Client: The target is a PE domain-containing protein from Saccharomonospora, with this sequence: MVVIATVSGVTGSSDETEDVLNDREQGQALYDIVCQIVDEDDRTPAGEVERRTRAERLAEAQLHALQAIYCELRHGHDQARQHTDGMRSHANAMDKLRGALYDHGAAMGRMNGAMADHAHEMSRLGRML

The starting minibinder is: SNKSNLSKKEKKEVVKEILEILEDIEKRSRELDKVRQKLLNLVKSGASIEEITKQALIFVDAIRKFNRQTDAALARIRELHDLL

Computed backbone of the complex, before any changes:
Amino acid sequence: MVVIATVSGVTGSSDETEDVLNDREQGQALYDIVCQIVDEDDRTPAGEVERRTRAERLAEAQLHALQAIYCELRHGHDQARQHTDGMRSHANAMDKLRGALYDHGAAMGRMNGAMADHAHEMSRLGRML
Amino acid sequence: SNKSNLSKKEKKEVVKEILEILEDIEKRSRELDKVRQKLLNLVKSGASIEEITKQALIFVDAIRKFNRQTDAALARIRELHDLL
């Protein structure tokens, strides 16, 4: 279940809308906010060092886990797009091959006709020579 | 005959050239078949779509080259026949 993309309520996989960030843009914005929260937490004064609660450390671990999940989802999306593009390229190559094989059959027909004509002329010329 | 300036010896050389052209076409056909077999072997071995696509395009180019060479060779054969 892809929960992160739906948490913000943004439908971001479309190529273009005037008011909607795509999934990558929304994910990056959320990640930047998470990074700011973690960075601000790390600035806790030294006199309060080691007073971070188990809850604060757990929250930081959850933020890092969300970061990792976001990266994996983005990577998976990019791989899926790359695969789709490969399938289209393959279909195009197969269409070109089909056309080339048709033309090849016609060329072989012309060659076979010429070979038959030449064999006939060779027989005729050989009897004359 | 006054149709051609060629002697009997020269006509035999023209016939020999035509045969050599036909043999060259057959040799090129065998080379094209090797490219076809390479594509078939990739398909049979379960190669990736990317590998099969690349080899398919190589085979298309090989077919197109063979067809051009064959048509040029047949045009040359027609010219040589006119000398006989």

Consultant: Every structure and binding outcome here is computed, and none is measured.

Client: Does the mutant with I25E, I63R, N67Q and H81L bind less or more avidly than the starting design?

Consultant: Far less avidly, by prediction, with no reliable pose. Binder I25 originally rests on target M111, and I63 on target A100, L101 and H104, so charges there probably spoil hydrophobic packing. Binder N67 and H81 hydrogen-bond to target H104 and H118, and leucine cannot make such a bond. The starting design remains the current lead.

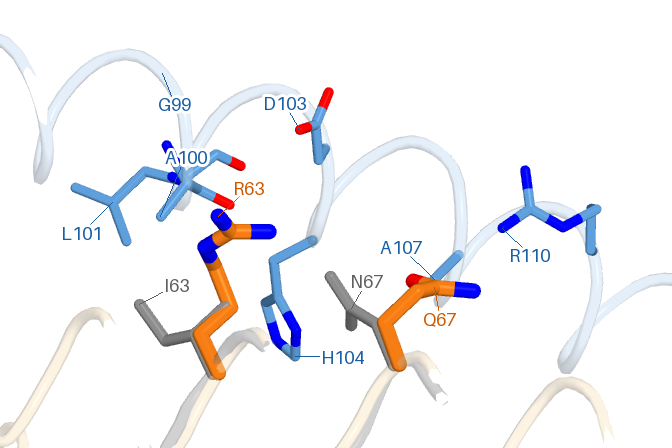
I63R and N67Q overlaid on the earlier pose near target A100, L101 and H104, with old side chains gray, new ones orange and target residues blue. Only one of the repeated predictions is pictured each time, with dashes for its possible hydrogen bonds; the text counts only contacts that most of the models share.

Client: Is L32H with L57V an improvement or a regression?

Consultant: A predicted regression, with uncertain placement. In the lead, binder L32 grazes target H104 and L57 lies against target A93. Histidine adds polarity, while the shorter valine may fall short and favors helices less.

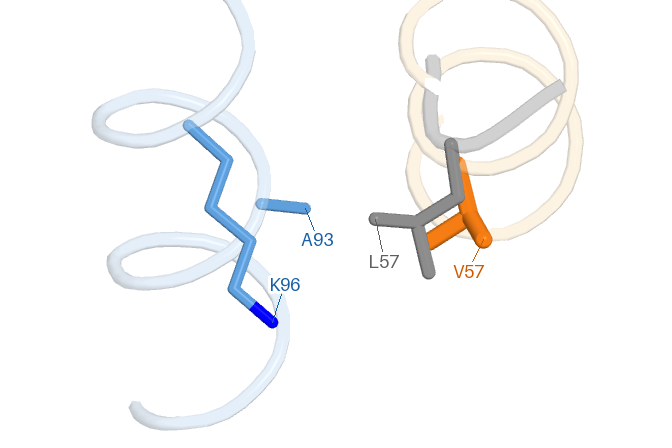
L57V beside target A93 and K96.

Client: Is binding preserved with L19V, L22I, F66K and L74K?

Consultant: No, predicted binding is reduced, and no clear pose emerges. The lysines replace binder side chains covering target H104, M108, R110 and M111, plausibly putting charge against methionines and beside an arginine. The other mutations reshape leucines near target H118.

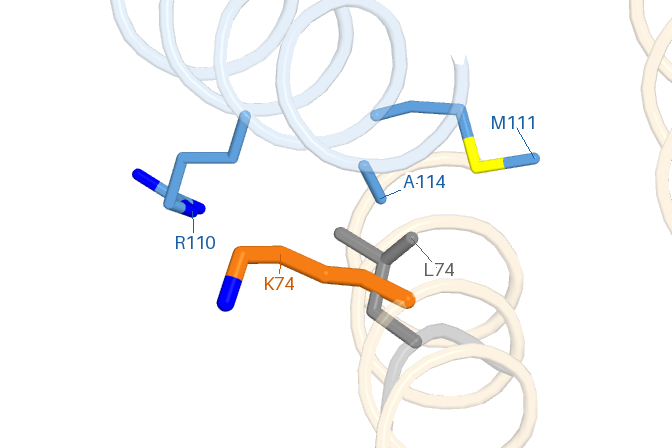
L74K near target R110, M111 and A114.

Client: With I18F and I63M, would the binder hold on more firmly?

Consultant: No, far less firmly in the prediction, with no dependable pose. Binder I18 sits against target H118, and I63 against target A100, L101 and H104. Both replacements are hydrophobic, so shape may be the problem at either site.

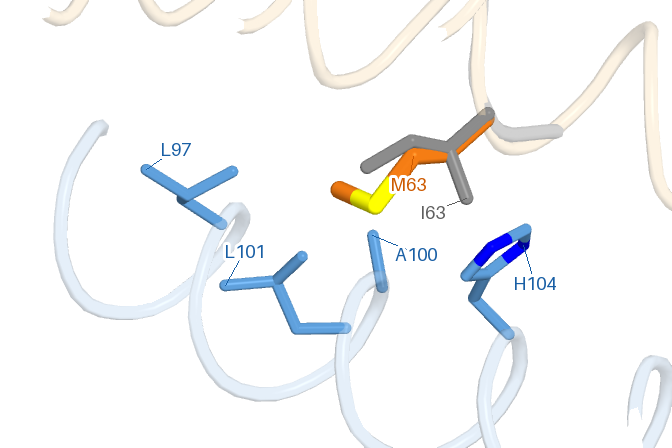
I63M overlaid on the earlier pose among target L97, A100, L101 and H104.

Client: What is the expected affinity change for K12Q with I52V?

Consultant: None to speak of. Binder position 12 loses its contact with target L129, while V52 settles against target H90, which isoleucine only brushes. The effects may be minor or may cancel, and neither mutation is kept.

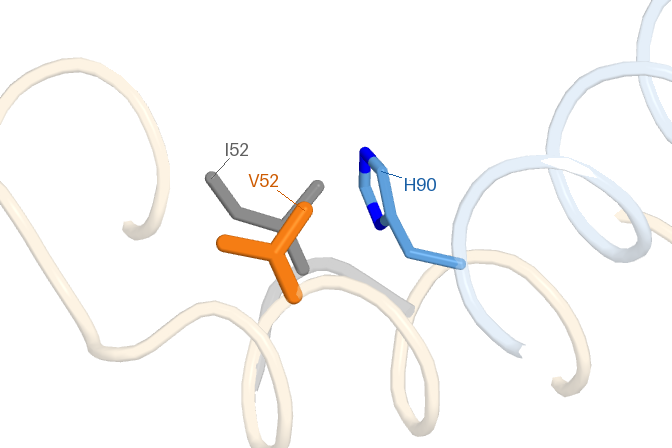
I52V beside target H90.

Client: Does the L19K, T53V, D71S and L74M mutant bind less or more avidly?

Consultant: Far less avidly, as modelled, and its position is unresolved. Valine lacks the hydroxyl with which binder T53 can hydrogen-bond to target H90, and serine lacks the charge that pairs D71 with target R110. Those losses could explain it, though the leucines near target H118 and M111 change too.

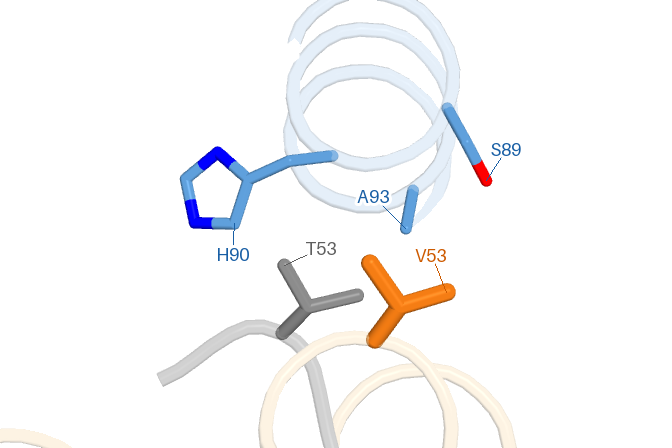
T53V near target S89, H90 and A93.

Client: Are K12F, L22V, T53S and L84M together an improvement or a regression?

Consultant: A computed regression, without a trustworthy pose. Serine keeps a hydroxyl but drops threonine's methyl group, and valine shortens binder L22, so packing on target H90 and H118 may suffer. The other mutations alter residues touching target L129 and L125.

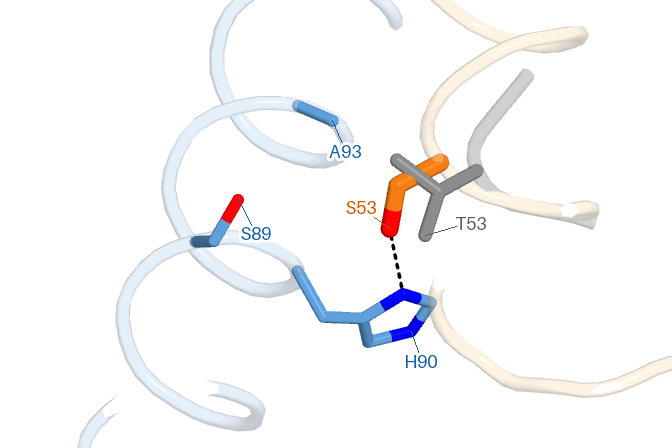
T53S near target S89, H90 and A93.

Client: Is binding preserved with L22M, I49M, T53L and N67E?

Consultant: No, it is predicted to fall, and the pose is uncertain. Flexible methionines replace branched binder residues on target H118, M87 and H90. Leucine cannot supply T53's hydrogen bond to target H90, and glutamate may be too long to copy N67's bond to target H104.

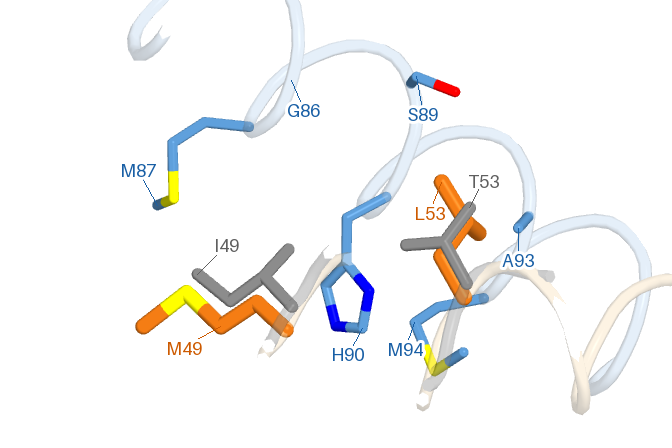
I49M and T53L overlaid on the earlier pose near target M87, H90 and M94.

Client: Would N67D with T70D make the binder hold on more firmly?

Consultant: Yes, far more firmly by prediction, and this becomes the current lead. Binder D67 keeps the hydrogen bond to target H104 and the contact with A107, and now packs against that histidine too. A carboxylate of asparagine's length may be a better acceptor there. Binder D70 only skims target M111, where threonine packs, and contacts from binder I18 to target H118 and binder L74 to target R110 disappear. Position 67 is the likelier contributor, but it is not isolated.

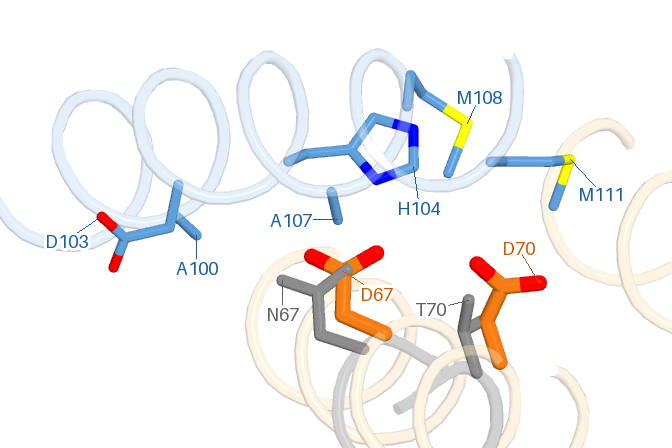
N67D and T70D near target H104, A107 and M111.

Client: What affinity change is expected from K3S with H81M?

Consultant: A decrease. Serine removes a positive charge near target R124, and binder R64 gains a salt bridge to target D103, both seemingly helpful. However, M81 loses histidine's hydrogen bond to target H118, and its added packing on target M122 apparently does not compensate.

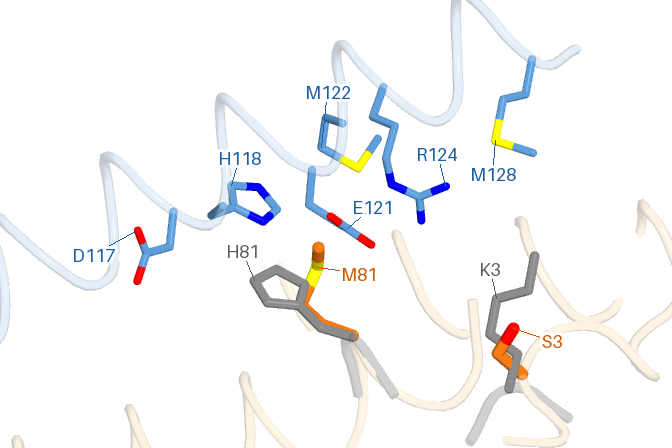
H81M and K3S with target H118, E121, M122 and R124.

Client: Does the I25F, I49V, F59L and D71E mutant bind less or more avidly?

Consultant: Far less avidly, the predictions say. Binder F25 adds contact with target M108, and V49 and L59 keep their partners. But E71 loses aspartate's salt bridge to target R110, and binder L74 leaves target A114. With the charge unchanged, side-chain length at 71 may matter.

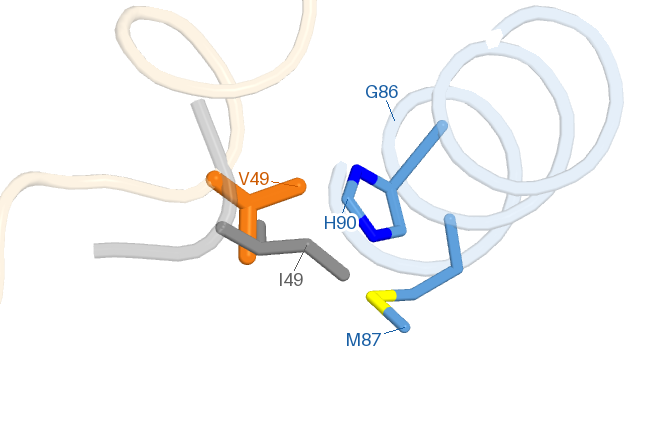
I49V beside target M87 and H90.

Client: Is the R30K, K44E, A56V and F66T mutant an improvement or a regression?

Consultant: A predicted improvement, so all four mutations enter the current lead. Binder A56 hardly reaches target M94, whereas valine nestles against A93, M94 and L97, plausibly filling a hydrophobic gap. Binder R64 also forms a salt bridge with target D103. The gain comes despite T66 giving up phenylalanine's contacts with target H104, M108 and M111. Positions 30 and 44 make no lasting contact before or after.

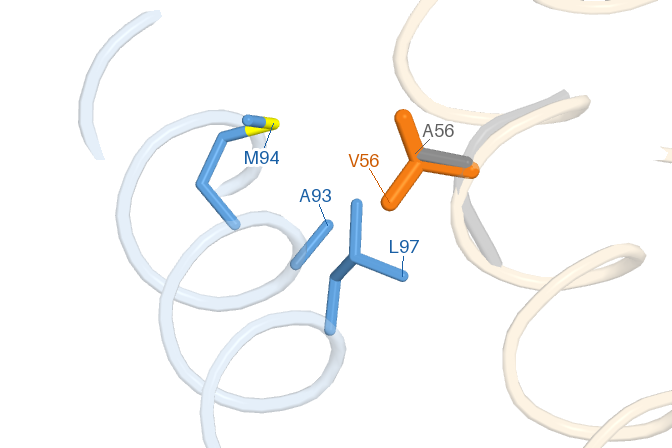
A56V against target A93, M94 and L97.

Client: Is binding preserved with I49Y and D67Q?

Consultant: No, predicted binding drops sharply. Binder Y49 keeps target M87 and H90 and also reaches H83, but Q67 shifts to target D103, losing the hydrogen bond to H104. That loss is a plausible cause, although binder L22 and L74 also leave target H118 and A114.

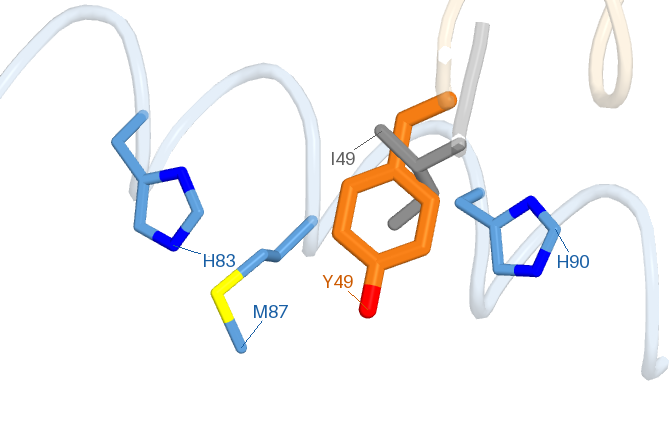
I49Y near target H83, M87 and H90.

Client: With I49Q, F59R, D70E and L74E, would the binder hold on more firmly?

Consultant: No, far less firmly as computed, with no credible pose. Binder I49, F59 and L74 cover target M87, L97 and M111, which probably suit polar or charged replacements poorly. D70E also lengthens an acid lying against target M111.

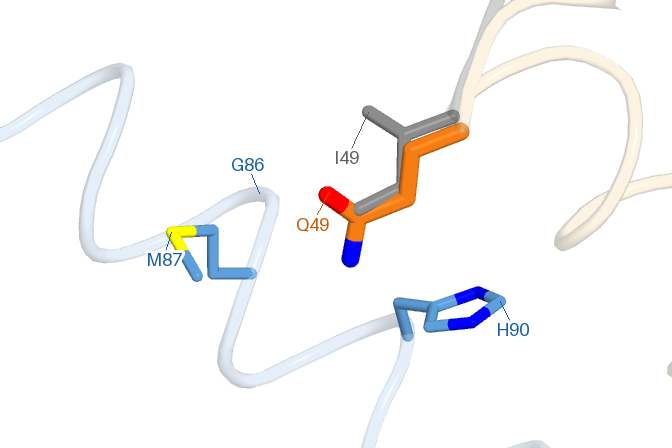
I49Q overlaid on the earlier pose near target M87 and H90.

Client: What is the expected affinity change for E23K with A72K?

Consultant: Essentially none. Neither binder position touches the target consistently, before or after, which probably explains the tolerance. Binder K8 picks up target L129 without evident benefit, and the lead stands.

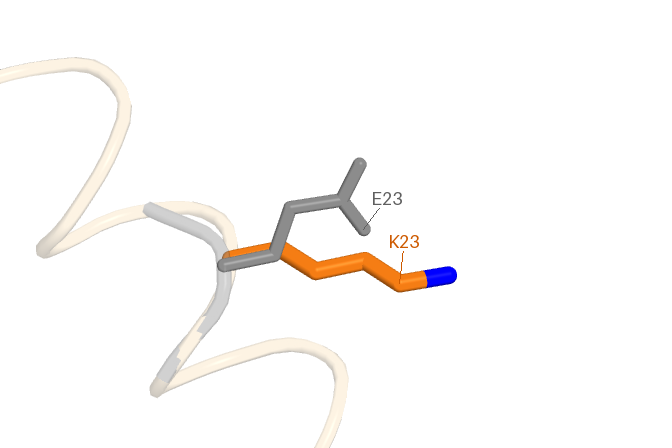
E23K, with no target residue close enough to draw.

Client: Does the E44K, V56A, T66F and D67N mutant bind less or more avidly?

Consultant: Far less avidly in the prediction. These reversions restore binder F66's packing on target H104 and M108, but A56 scarcely touches target M94. N67 still hydrogen-bonds to target H104 but no longer packs against it. Since D70 remains, it seems insufficient by itself, pointing toward D67 and V56 without separating them.

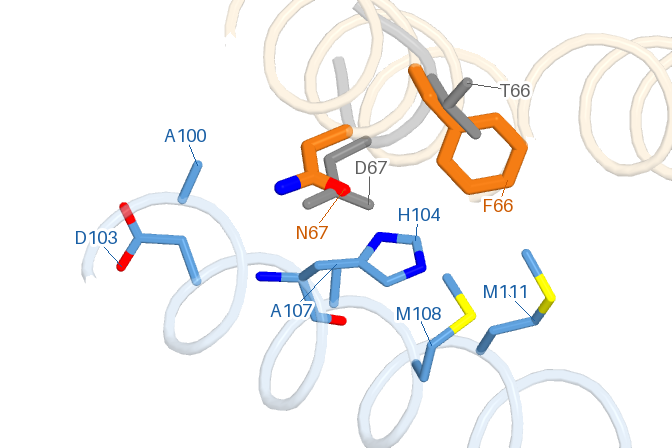
D67N and T66F near target H104, A107 and M108.

Client: Which design is best overall?

Consultant: The one carrying R30K, K44E, A56V, F66T, N67D and T70D. It is predicted to bind far better than the start, with a confidently modelled interface. Its sequence is: SNKSNLSKKEKKEVVKEILEILEDIEKRSKELDKVRQKLLNLVESGASIEEITKQVLIFVDAIRKTDRQDDAALARIRELHDLL

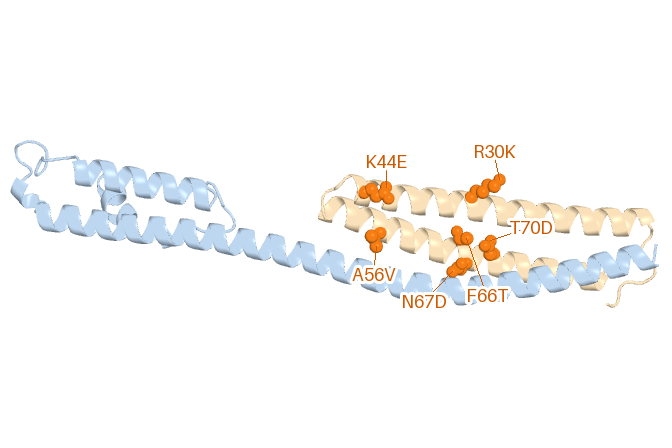
The final complex, with the target pale blue, the binder pale orange and side chains differing from the start as orange spheres.

Client: What does this target want from a binder?

Consultant: The predictions favor hydrophobic packing along its helical surface, mostly from the binder's second helix. Binder I49 covers target M87; V56, L57, F59, V60 and I63 cover the stretch from target A93 to L101; I25 and L74 meet target M111; and L22 meets target M115 and H118.

They also favor well-placed polar partners: binder T53, D67 and H81 hydrogen-bond to target H90, H104 and H118, while binder R64 and D71 pair with target D103 and R110. Short acids appear to suit 67 and 71, and position 66 need not be aromatic.

Avoid lengthening those acids, removing the histidines' hydrogen-bond partners, or putting charge at binder positions 25, 59, 63 and 74. Even hydrophobic swaps at 22, 49 and 63 appear only in mutants predicted to bind worse. Because mutations always come in groups, each single-position preference remains an inference.